# Reworking an antibody Fv against a Bizionia heavy metal-binding domain-containing protein

Target, a heavy metal-binding domain-containing protein from Bizionia: MIVTTTASVEGYKIIEYKGLVSASTVHSKVTSFMYRVEKFLESMEDNIDEAKQDALEKLQVKTQAINANAIVGVTIDMKTDTNTGYILLSVTGTAVTII

Starting antibody Fv, each chain numbered sequentially: VH: EVQLVESGGGLIQPGGSLRLSCAASGFAVGTNVMSWVRQAPGKGLEWVSVIDRSGRTLYADSVKGRFTISRDNSKNTLYLQMSSLRAEDTAVYYCARLYAYLFDYWGQGTMVTVSS VL: DIQMTQSPFTLSASVGDRVTITCRASQSIGDDLNWYQQKPGKAPKLLIYAASILQSGVPSRFSGSESGTDFTLTISSLQPEDFATYYCQQDLIYPFTFGQGTKVEIK

Folding the sequences together gives this model.
Amino acid sequence: MIVTTTASVEGYKIIEYKGLVSASTVHSKVTSFMYRVEKFLESMEDNIDEAKQDALEKLQVKTQAINANAIVGVTIDMKTDTNTGYILLSVTGTAVTII
Amino acid sequence: EVQLVESGGGLIQPGGSLRLSCAASGFAVGTNVMSWVRQAPGKGLEWVSVIDRSGRTLYADSVKGRFTISRDNSKNTLYLQMSSLRAEDTAVYYCARLYAYLFDYWGQGTMVTVSS
Amino acid sequence: DIQMTQSPFTLSASVGDRVTITCRASQSIGDDLNWYQQKPGKAPKLLIYAASILQSGVPSRFSGSESGTDFTLTISSLQPEDFATYYCQQDLIYPFTFGQGTKVEIK
């Protein structure tokens, strides 16, 4: 399935707009036992990549369920919950049929 | 075809150790999110552990510090190393794949009985 | 951790009955709620994800709905193969947590 941040897919025509799709993931906070900045930054990078992959998979599954074959105009928002330190990652896009 | 086959269950005394294996076919363990879920006899499902695509691991509080999830990508096999086993760890242990946070494929389960 | 409270624990029904199972999350989880079916001696099977979306190959007599933190699985006309135990499960955040289960039995 094509998933893109652009409003269209070069070489394809959008023949139907099926609506907004969204998905979220919450990933674990980095533990307070990381005393080295380098190891902390590496762990945070991996957490963000995994959260993004999981959120995009959720988005694709929802898109398939409404019989769309592509997602355009995808945006990704990330927010840290200041109370818990957990990372909330939200993805949103427009489900479309392309030919 | 996706398949998951657990093995290594059995009868063990409290305080003992046991390693469960899960042989995967039809996909690569090393590039997928893999999990263990258990079910005590006559009881509900309990998530146990996960290993993500990057190799990060998470554990339920009930097993943290006693169980270790791991994988061997060359053998396409997921493991659960269990130690300091307790009677409450008695359960069927399922290996499962996560896609989009959905448990989309499950093994048949392997029974672990912790009893004197 | 997010607790999932499922009711009833056991439900007796006849073929053709409309069956409703409920599940409540201890906090907001959006639509990150799945339903699994389990038959004796078998692994669970995914029925519904994102609160209301049927997994491929699941009969249309199954449906899911949500209102706030309350979630409902409905079987519109119970069939003989539907006698099983049903679990709700939240997939917003680890640890993923399951309801206690609802066993649907022959009346």

The structures and outcomes below all come from a prediction model, and no experiment has confirmed any of them.

## Round 1: VL D32N and I53P

VL Asp32, in CDR-L1, formed a salt bridge with the target's Lys58. VL Ile53, in CDR-L2, packed against the target's Ala65. This round changed both.

The pair came out ahead in the prediction, so both mutations were carried forward as the new incumbent. Asn32 kept hold of Lys58 through a hydrogen bond, and Pro53 still covered Ala65. Nearby, VL Tyr49 now reached Ala65, VL Ala50 packed on the target's Lys62, and the backbone of VL Asp91 hydrogen-bonded to Lys58. Those extra contacts may explain the gain, but the round can't say which mutation brought them.

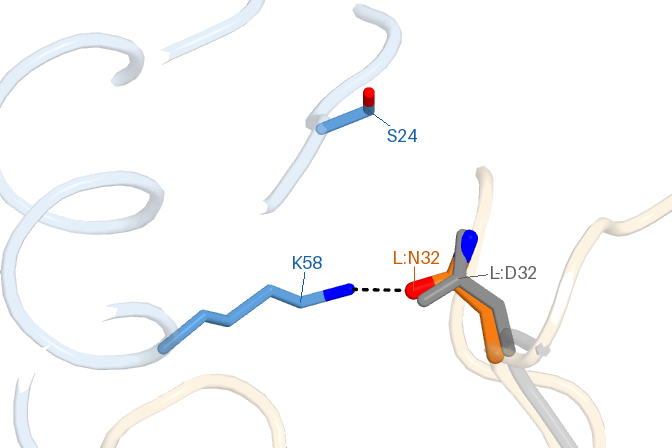
VL D32N beside the target's Ser24 and Lys58, with the old side chain in gray, the new one in orange and target residues in blue. Each close-up shows one of several predicted models, with close polar atoms joined by dashes; the text counts only contacts that most of the models share.

## Round 2: VH A100V, VL Y49L and P53L

VH Ala100, in CDR-H3, packed on the target's Glu57 and Lys58, and its backbone hydrogen-bonded to Glu57. VL Tyr49, a framework residue, lay on the target's Val61 and Ala65, and VL Pro53 also touched Ala65.

The triple mutant was strongly disfavored by the calculation, and the incumbent stayed. The model could not place this variant with confidence, so there are no new contacts to compare. One plausible factor is that valine is bulkier than alanine at a closely packed spot.

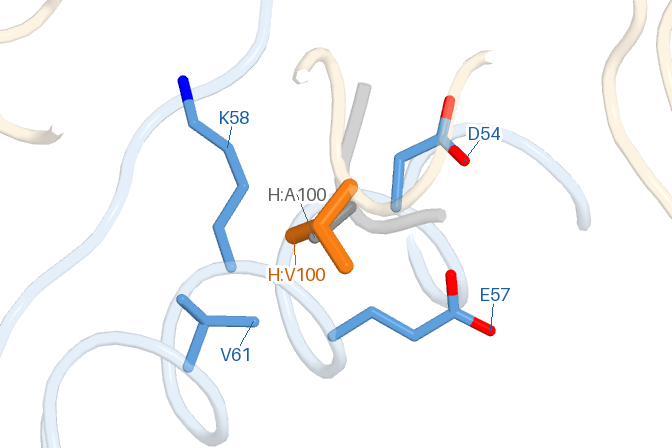
VH A100V near the target's Asp54, Glu57, Lys58 and Val61.

## Round 3: VH S54Y and Y101L, VL A50D

VH Ser54, in CDR-H2, made a backbone hydrogen bond to the target's Glu50. VH Tyr101, in CDR-H3, packed on Thr25, Asp54 and Lys58 of the target and hydrogen-bonded to its His27 and Asp54. VL Ala50 packed on Lys62.

This was a poorer predicted binder, so nothing was kept. Tyr54 turned to the target's Asp46 and Asp49, giving up the Glu50 bond. Leu101 kept only its packing on Asp54 and Lys58. Asp50 gained a salt bridge with Lys58, while VL Asp91 lost its backbone bond to that same lysine. The lost hydrogen bonds probably outweighed the new salt bridge.

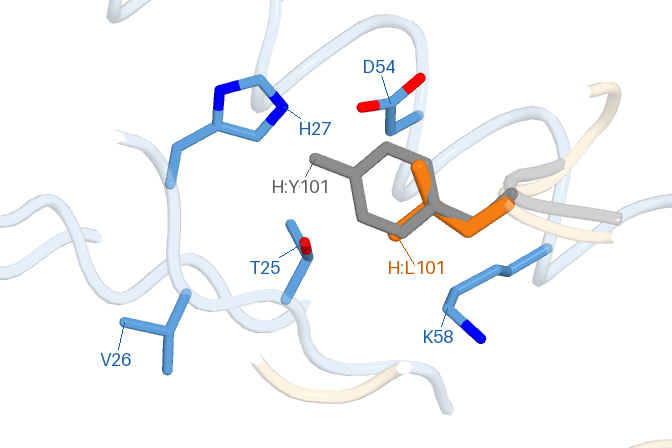
VH Y101L near the target's Thr25, Val26, His27, Asp54 and Lys58.

## Round 4: VH Y99F and A100D

VH Tyr99 packed on the target's Glu57 and Val61. Its neighbor, VH Ala100, still had its backbone hydrogen bond to Glu57 and its packing on Glu57 and Lys58.

The calculation put this pair far behind the incumbent, which stayed in place. No dependable pose came back. Aspartate is larger than alanine and would bring a negative charge close to Glu57, a likely problem. Phe99 can't be judged from this pairing.

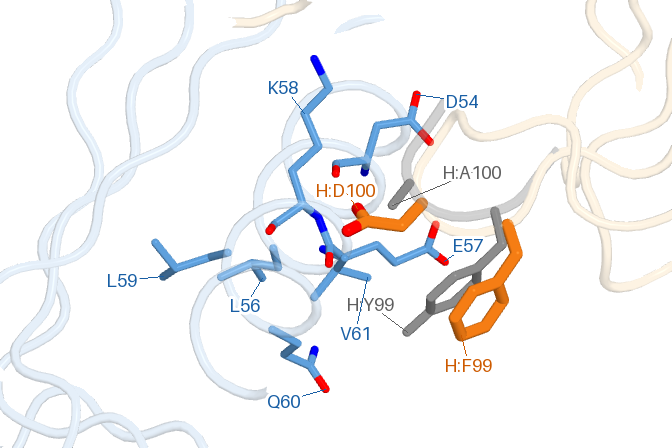
VH Y99F and A100D laid onto the earlier design's pose, with the target's Glu57, Lys58 and Val61 among the residues drawn.

## Round 5: VH Y99Q, VL D31N and Y49T

VH Tyr99 and VL Tyr49 both packed on the target's Val61, with Tyr99 also on Glu57 and Tyr49 also on Ala65. VL Asp31, in CDR-L1, formed a salt bridge with Lys62.

The prediction dropped sharply, and none of the three was adopted. The modelled complex was too uncertain to read contacts from. Two aromatic rings next to Val61 had been replaced by smaller, polar side chains, which may have cost packing; the lost charge opposite Lys62 is another candidate.

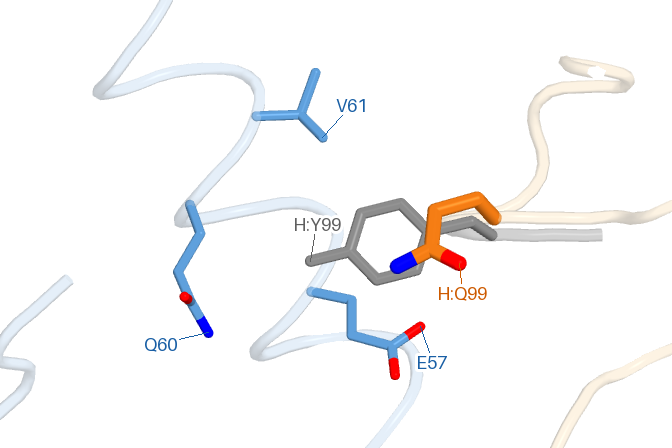
VH Y99Q near the target's Glu57, Gln60 and Val61.

## Round 6: VH Y101D, VL N32D

In the incumbent, VH Tyr101 packed on the target's Thr25, Asp54 and Lys58, with hydrogen bonds to His27 and Asp54. VL Asn32 hydrogen-bonded to Lys58.

Together these mutations made a far poorer predicted binder, and the incumbent held. Both new aspartates formed salt bridges with Lys58, yet Asp101 also sat close to the target's Asp54. Repulsion between those like charges, along with the lost tyrosine contacts, could account for the drop.

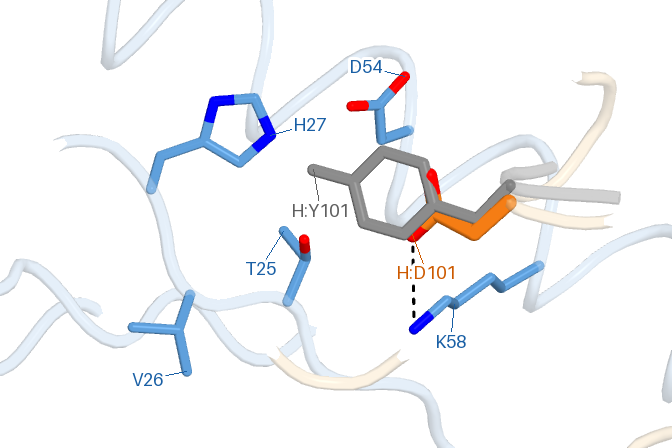
VH Y101D near the target's Thr25, Val26, His27, Asp54 and Lys58.

## Round 7: VH D52H, VL N32Y

VH Asp52, in CDR-H2, packed on the target's Glu50 despite the matching negative charge. VL Asn32 still hydrogen-bonded to Lys58.

This combination fell far behind in the prediction and was dropped. His52 kept the packing on Glu50. The side chain of Tyr32 hydrogen-bonded to the backbone of the target's Ser24 and packed on Ser24 and Lys58. Meanwhile VL Ala50 lost Lys62, and VL Leu92 lost its backbone pairing with Val26. The much larger tyrosine may have disturbed those neighbors.

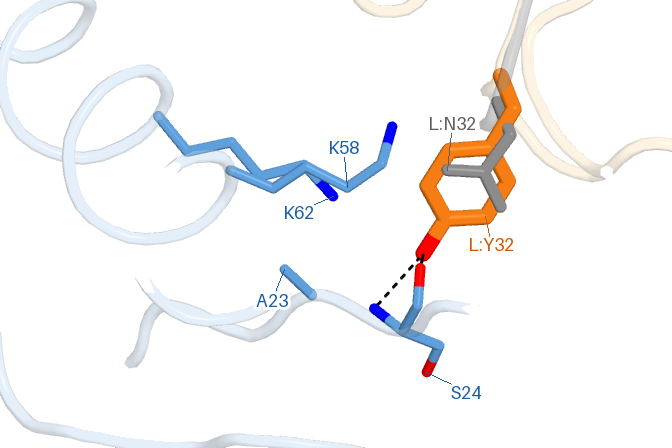
VL N32Y near the target's Ala23, Ser24, Lys58 and Lys62.

## Round 8: VH S54L, VL Y49D

VH Ser54 held the target's Glu50 through its backbone, and VL Tyr49 packed on Val61 and Ala65.

The calculation heavily disfavored the double mutant, leaving the incumbent unchanged. Again the model gave no trustworthy placement. A charged aspartate is poorly suited to the nonpolar Val61 and Ala65, though Leu54 may have contributed too.

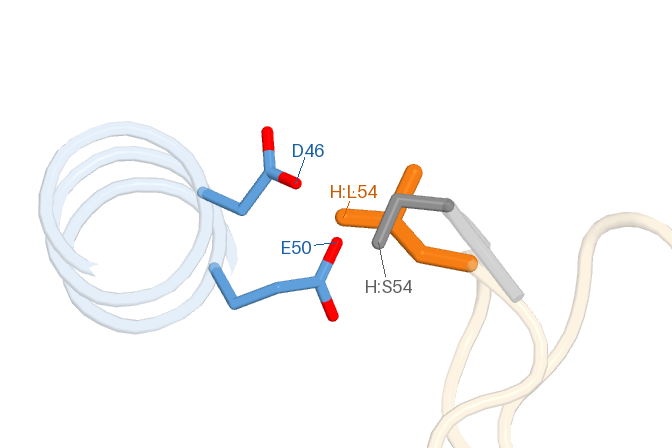
VH S54L near the target's Asp46 and Glu50.

## Round 9: VH D52Q, Y99F and Y101A

Three VH positions changed at once. Asp52 packed on the like-charged Glu50, Tyr99 on Glu57 and Val61, and Tyr101 on Thr25, Asp54 and Lys58, with hydrogen bonds to His27 and Asp54.

The trio was favored by the calculation, and all three mutations entered the new incumbent. Gln52 still packed on Glu50, now without the charge clash. Phe99 kept both of its contacts, as its aromatic ring would allow. Ala101 was left with little more than a graze of Lys58. VH Ser54 added a hydrogen bond to Glu50, and the backbone of VL Leu92 gained one to Thr25. The contacts don't show which mutation earned the improvement.

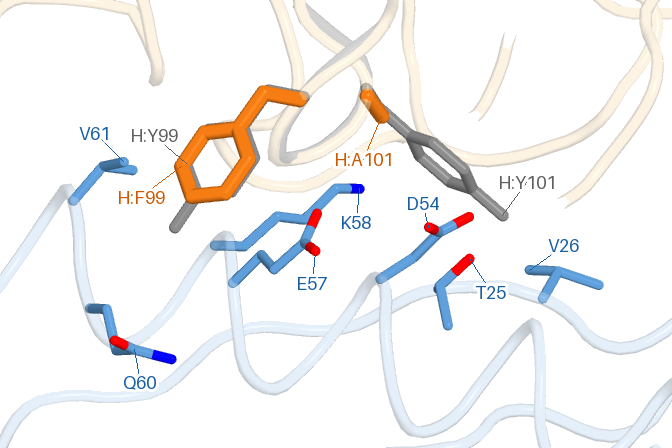
VH Y99F and Y101A, with the target's Thr25, Asp54, Glu57, Lys58 and Val61 among the residues drawn.

## Round 10: VH A100I, VL Y49I, L92D and I93V

VH Ala100 packed on Glu57, Lys58 and Val61 and kept its backbone bond to Glu57. VL Tyr49 packed on Val61 and hydrogen-bonded to that residue's backbone. In CDR-L3, VL Leu92 packed on Thr25 and Val26 and made backbone hydrogen bonds to both, while VL Ile93 packed on Val26 and Tyr86.

The four together came out far behind, so the incumbent was retained. The model reached no confident arrangement. Isoleucine's bulk at VH position 100 is a reasonable suspect, but four simultaneous changes can't be untangled.

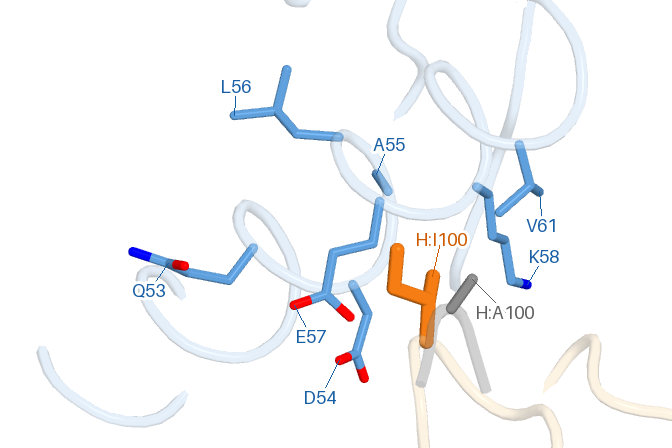
VH A100I laid onto the earlier design's pose, with the target's Asp54, Glu57, Lys58 and Val61 among the residues drawn.

## Round 11: VH Q52E, R56L and A101R, VL D91N

VH Gln52 packed on Glu50, VH Arg56 packed on and hydrogen-bonded to Asn47, and VH Ala101 hardly met Lys58. VL Asp91 had a salt bridge and a backbone hydrogen bond to Lys58.

This set was a better predicted binder, and all four mutations were carried forward. Arg101 formed a salt bridge with the target's Asp54, its side chain hydrogen-bonded to the backbone of Val26, and it packed on Thr25, Asp54 and Lys58. Glu52 hydrogen-bonded to His27, though near the acidic Glu50 and Asp54. Leu56 packed on Thr31 and Asn47. Asn91 kept only its backbone bond, and VL Leu92 lost its bond to Thr25. Arginine's positive charge opposite Asp54 is the clearest likely benefit.

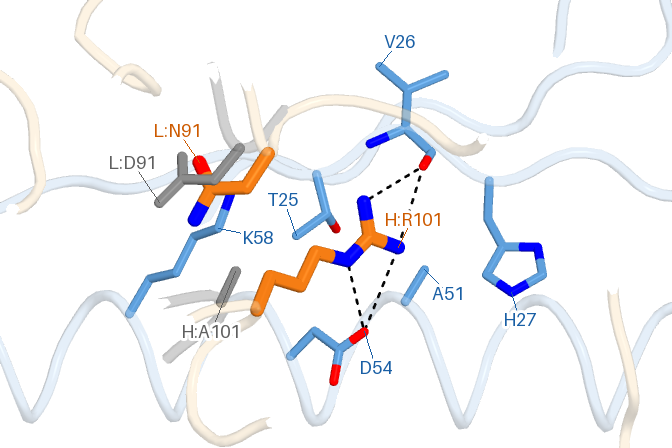
VH A101R and VL D91N, with the target's Thr25, Val26, His27, Asp54 and Lys58 among the residues drawn.

## Round 12: VH R53V and L56P, VL D31T

VH Arg53 formed salt bridges with the target's Glu50, Asp54 and Glu57, packed on Glu50 and Gln53, and made a backbone hydrogen bond to Glu50. VH Leu56 packed on Thr31 and Asn47, and VL Asp31 paired with Lys62.

The prediction fell a long way, and the incumbent stood. No reliable pose emerged. Uncharged valine cannot replace arginine's salt bridges to three acidic residues, which probably mattered.

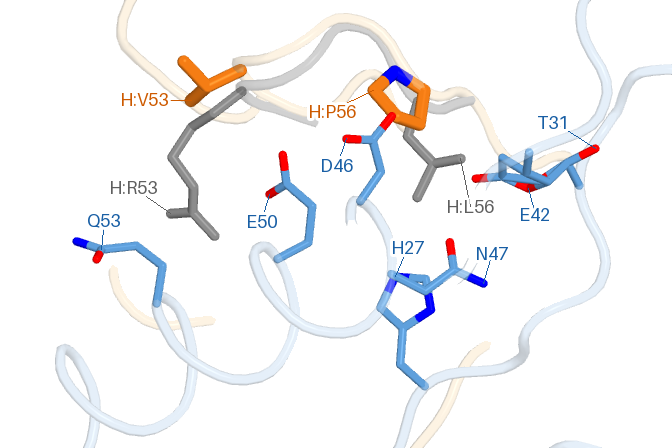
VH R53V and L56P laid onto the earlier design's pose, with the target's Thr31, Asn47, Glu50 and Gln53 among the residues drawn.

## Round 13: VH L58Y and Y59I, VL Y49A and P53I

VH Leu58 only skimmed His27 and Ser28, and VH Tyr59 had no lasting target contact. VL Tyr49 packed on Val61, and VL Pro53 on Ala65.

The set came out behind in the prediction and was not kept. Tyr58 packed on His27 and Ser28 and hydrogen-bonded to Asn47, Ile53 covered Lys62 and Ala65, and VL Asp31 gained a salt bridge with Lys58. Ile59 touched nothing steadily, and neither did Ala49. VH Arg101 and VL Asn91 both lost contacts with Lys58. Losing the tyrosine ring at VL position 49 may have outweighed the gains.

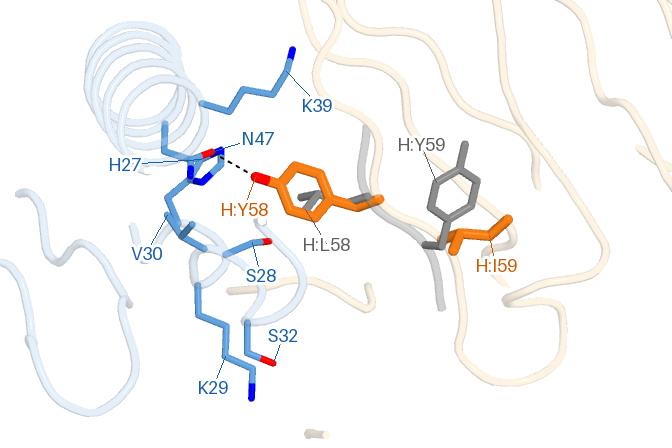
VH L58Y and Y59I, with the target's His27, Ser28 and Asn47 among the residues drawn.

## Round 14: VH R53N and A100R, VL Y49D

VH Arg53 had its three salt bridges, VH Ala100 its packing on Glu57, Lys58 and Val61 plus the backbone bond to Glu57, and VL Tyr49 its packing on Val61.

The calculation strongly disfavored the triple mutant, and the incumbent survived. Its pose was too uncertain to interpret. Asparagine is polar but uncharged, so it could not restore Arg53's salt bridges.

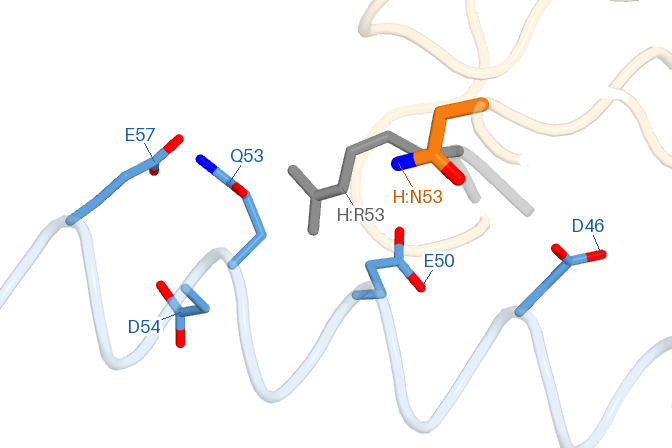
VH R53N near the target's Asp46, Glu50, Gln53, Asp54 and Glu57.

## Round 15: VH R53T, S54A and L56I, VL Y49F

VH Arg53 and VL Tyr49 had the same contacts as before. VH Ser54 packed on Asp46 and hydrogen-bonded to Glu50 through both backbone and side chain, and VH Leu56 packed on Thr31 and Asn47.

This was a far poorer predicted binder, and no mutation was taken up. The model offered no settled pose. Threonine lacks arginine's charge and alanine lacks serine's hydroxyl, so weaker ties to Glu50 are a fair guess.

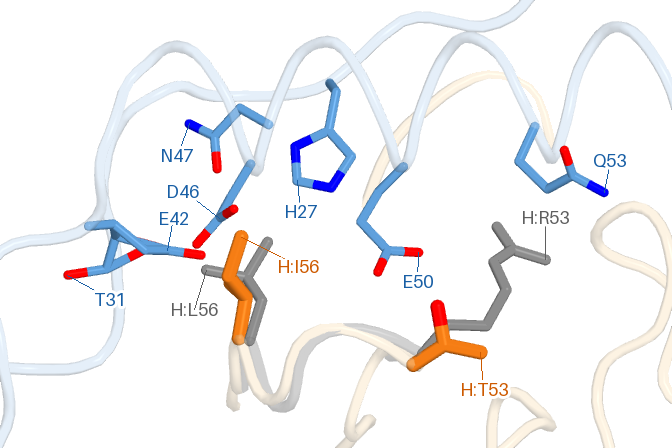
VH R53T and L56I laid onto the earlier design's pose, with the target's Thr31, Asn47, Glu50 and Gln53 among the residues drawn.

## Round 16: VH T57D, Y59M and R101I

VH Thr57 lightly brushed the target's Thr31, and VH Tyr59 had no steady contact. VH Arg101 held Asp54 by a salt bridge and the Val26 backbone by a hydrogen bond, while packing on Thr25, Asp54 and Lys58.

The prediction worsened greatly, so the incumbent remained. The pose shifted, Ile101 packed only on Asp54 and Lys58, and VH Glu52 lost its packing on His27. Asp57 and Met59 made no steady contacts. Isoleucine cannot form the salt bridge to Asp54, a likely part of the loss.

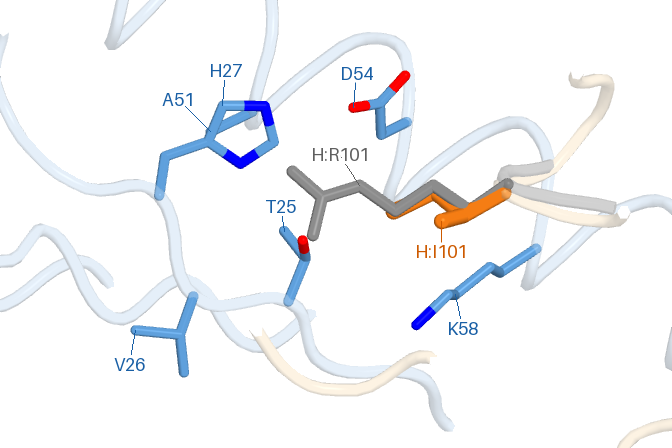
VH R101I, with the target's Thr25, Val26, His27, Asp54 and Lys58 among the residues drawn.

## Round 17: VH E52W, VL L92E

VH Glu52 hydrogen-bonded to His27 and packed on His27 and Glu50. VL Leu92 packed on Thr25 and Val26 and paired with Val26 through the backbone.

The pair was disfavored by the calculation, and the incumbent was kept. Trp52 packed on His27, Val30 and Glu50, and VH Arg101 gained a hydrogen bond to His27. Glu92, however, scarcely met Val26 and lost the backbone pairing. A charged side chain suits nonpolar Val26 less well than leucine does.

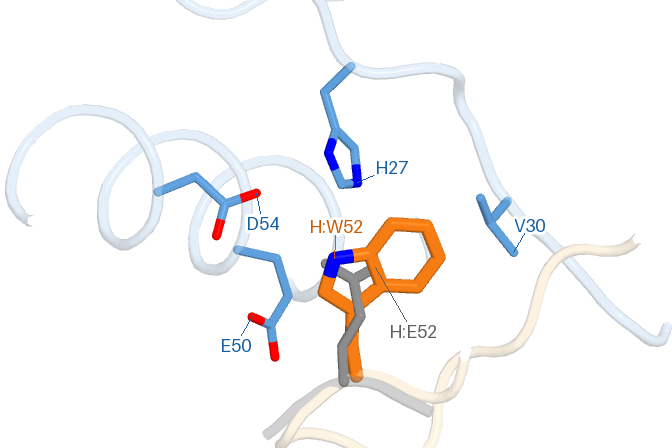
VH E52W near the target's His27, Val30, Glu50 and Asp54.

## The overall best design

The round 11 design finished first, predicted to be far better than the starting antibody. It carries VH D52E, R56L, Y99F and Y101R, and VL D32N, I53P and D91N.

Best design: VH: EVQLVESGGGLIQPGGSLRLSCAASGFAVGTNVMSWVRQAPGKGLEWVSVIERSGLTLYADSVKGRFTISRDNSKNTLYLQMSSLRAEDTAVYYCARLFARLFDYWGQGTMVTVSS VL: DIQMTQSPFTLSASVGDRVTITCRASQSIGDNLNWYQQKPGKAPKLLIYAASPLQSGVPSRFSGSESGTDFTLTISSLQPEDFATYYCQQNLIYPFTFGQGTKVEIK

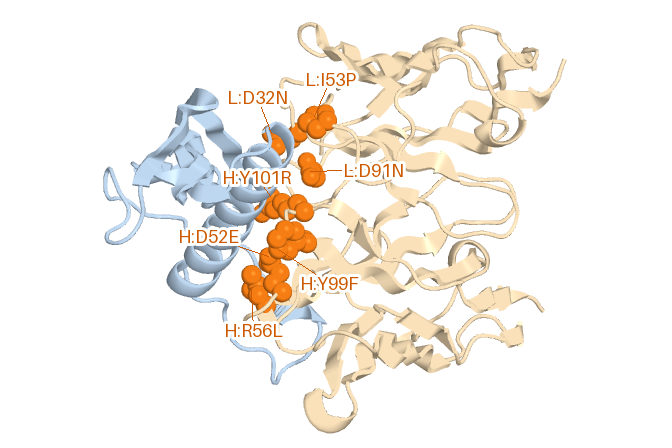
The whole final complex, with the target in pale blue, the binder in pale orange and the side chains that differ from the start as orange spheres.

## What this target wants from a binder

The predictions favor a positive charge facing the target's acidic helix residues. VH Arg53 meets Glu50, Asp54 and Glu57, and valine, asparagine and threonine there all appeared in rounds that fell far behind. At VH position 101, arginine fits beside Asp54; aspartate and isoleucine did badly in their combinations, though alanine was tolerated in one successful set.

They also favor a small residue at VH position 100. Valine, aspartate, isoleucine and arginine all featured in large drops. VH Ser54 looks worth keeping for its hold on Glu50. VH position 99 seems to want an aromatic ring over Val61, and phenylalanine serves.

On the light chain, keep Tyr49 against Val61, since every round that replaced it lost ground. Asp31 suits Lys62, Asn32 can hydrogen-bond to Lys58, and nonpolar Leu92 and Ile93 suit Val26. Avoid acidic side chains at VL positions 49 and 92.

Most of these lessons come from mutations made together, so they are leads rather than isolated effects. VH position 52 is the least settled: glutamine and glutamate both appeared in improved designs, despite the acidic surroundings.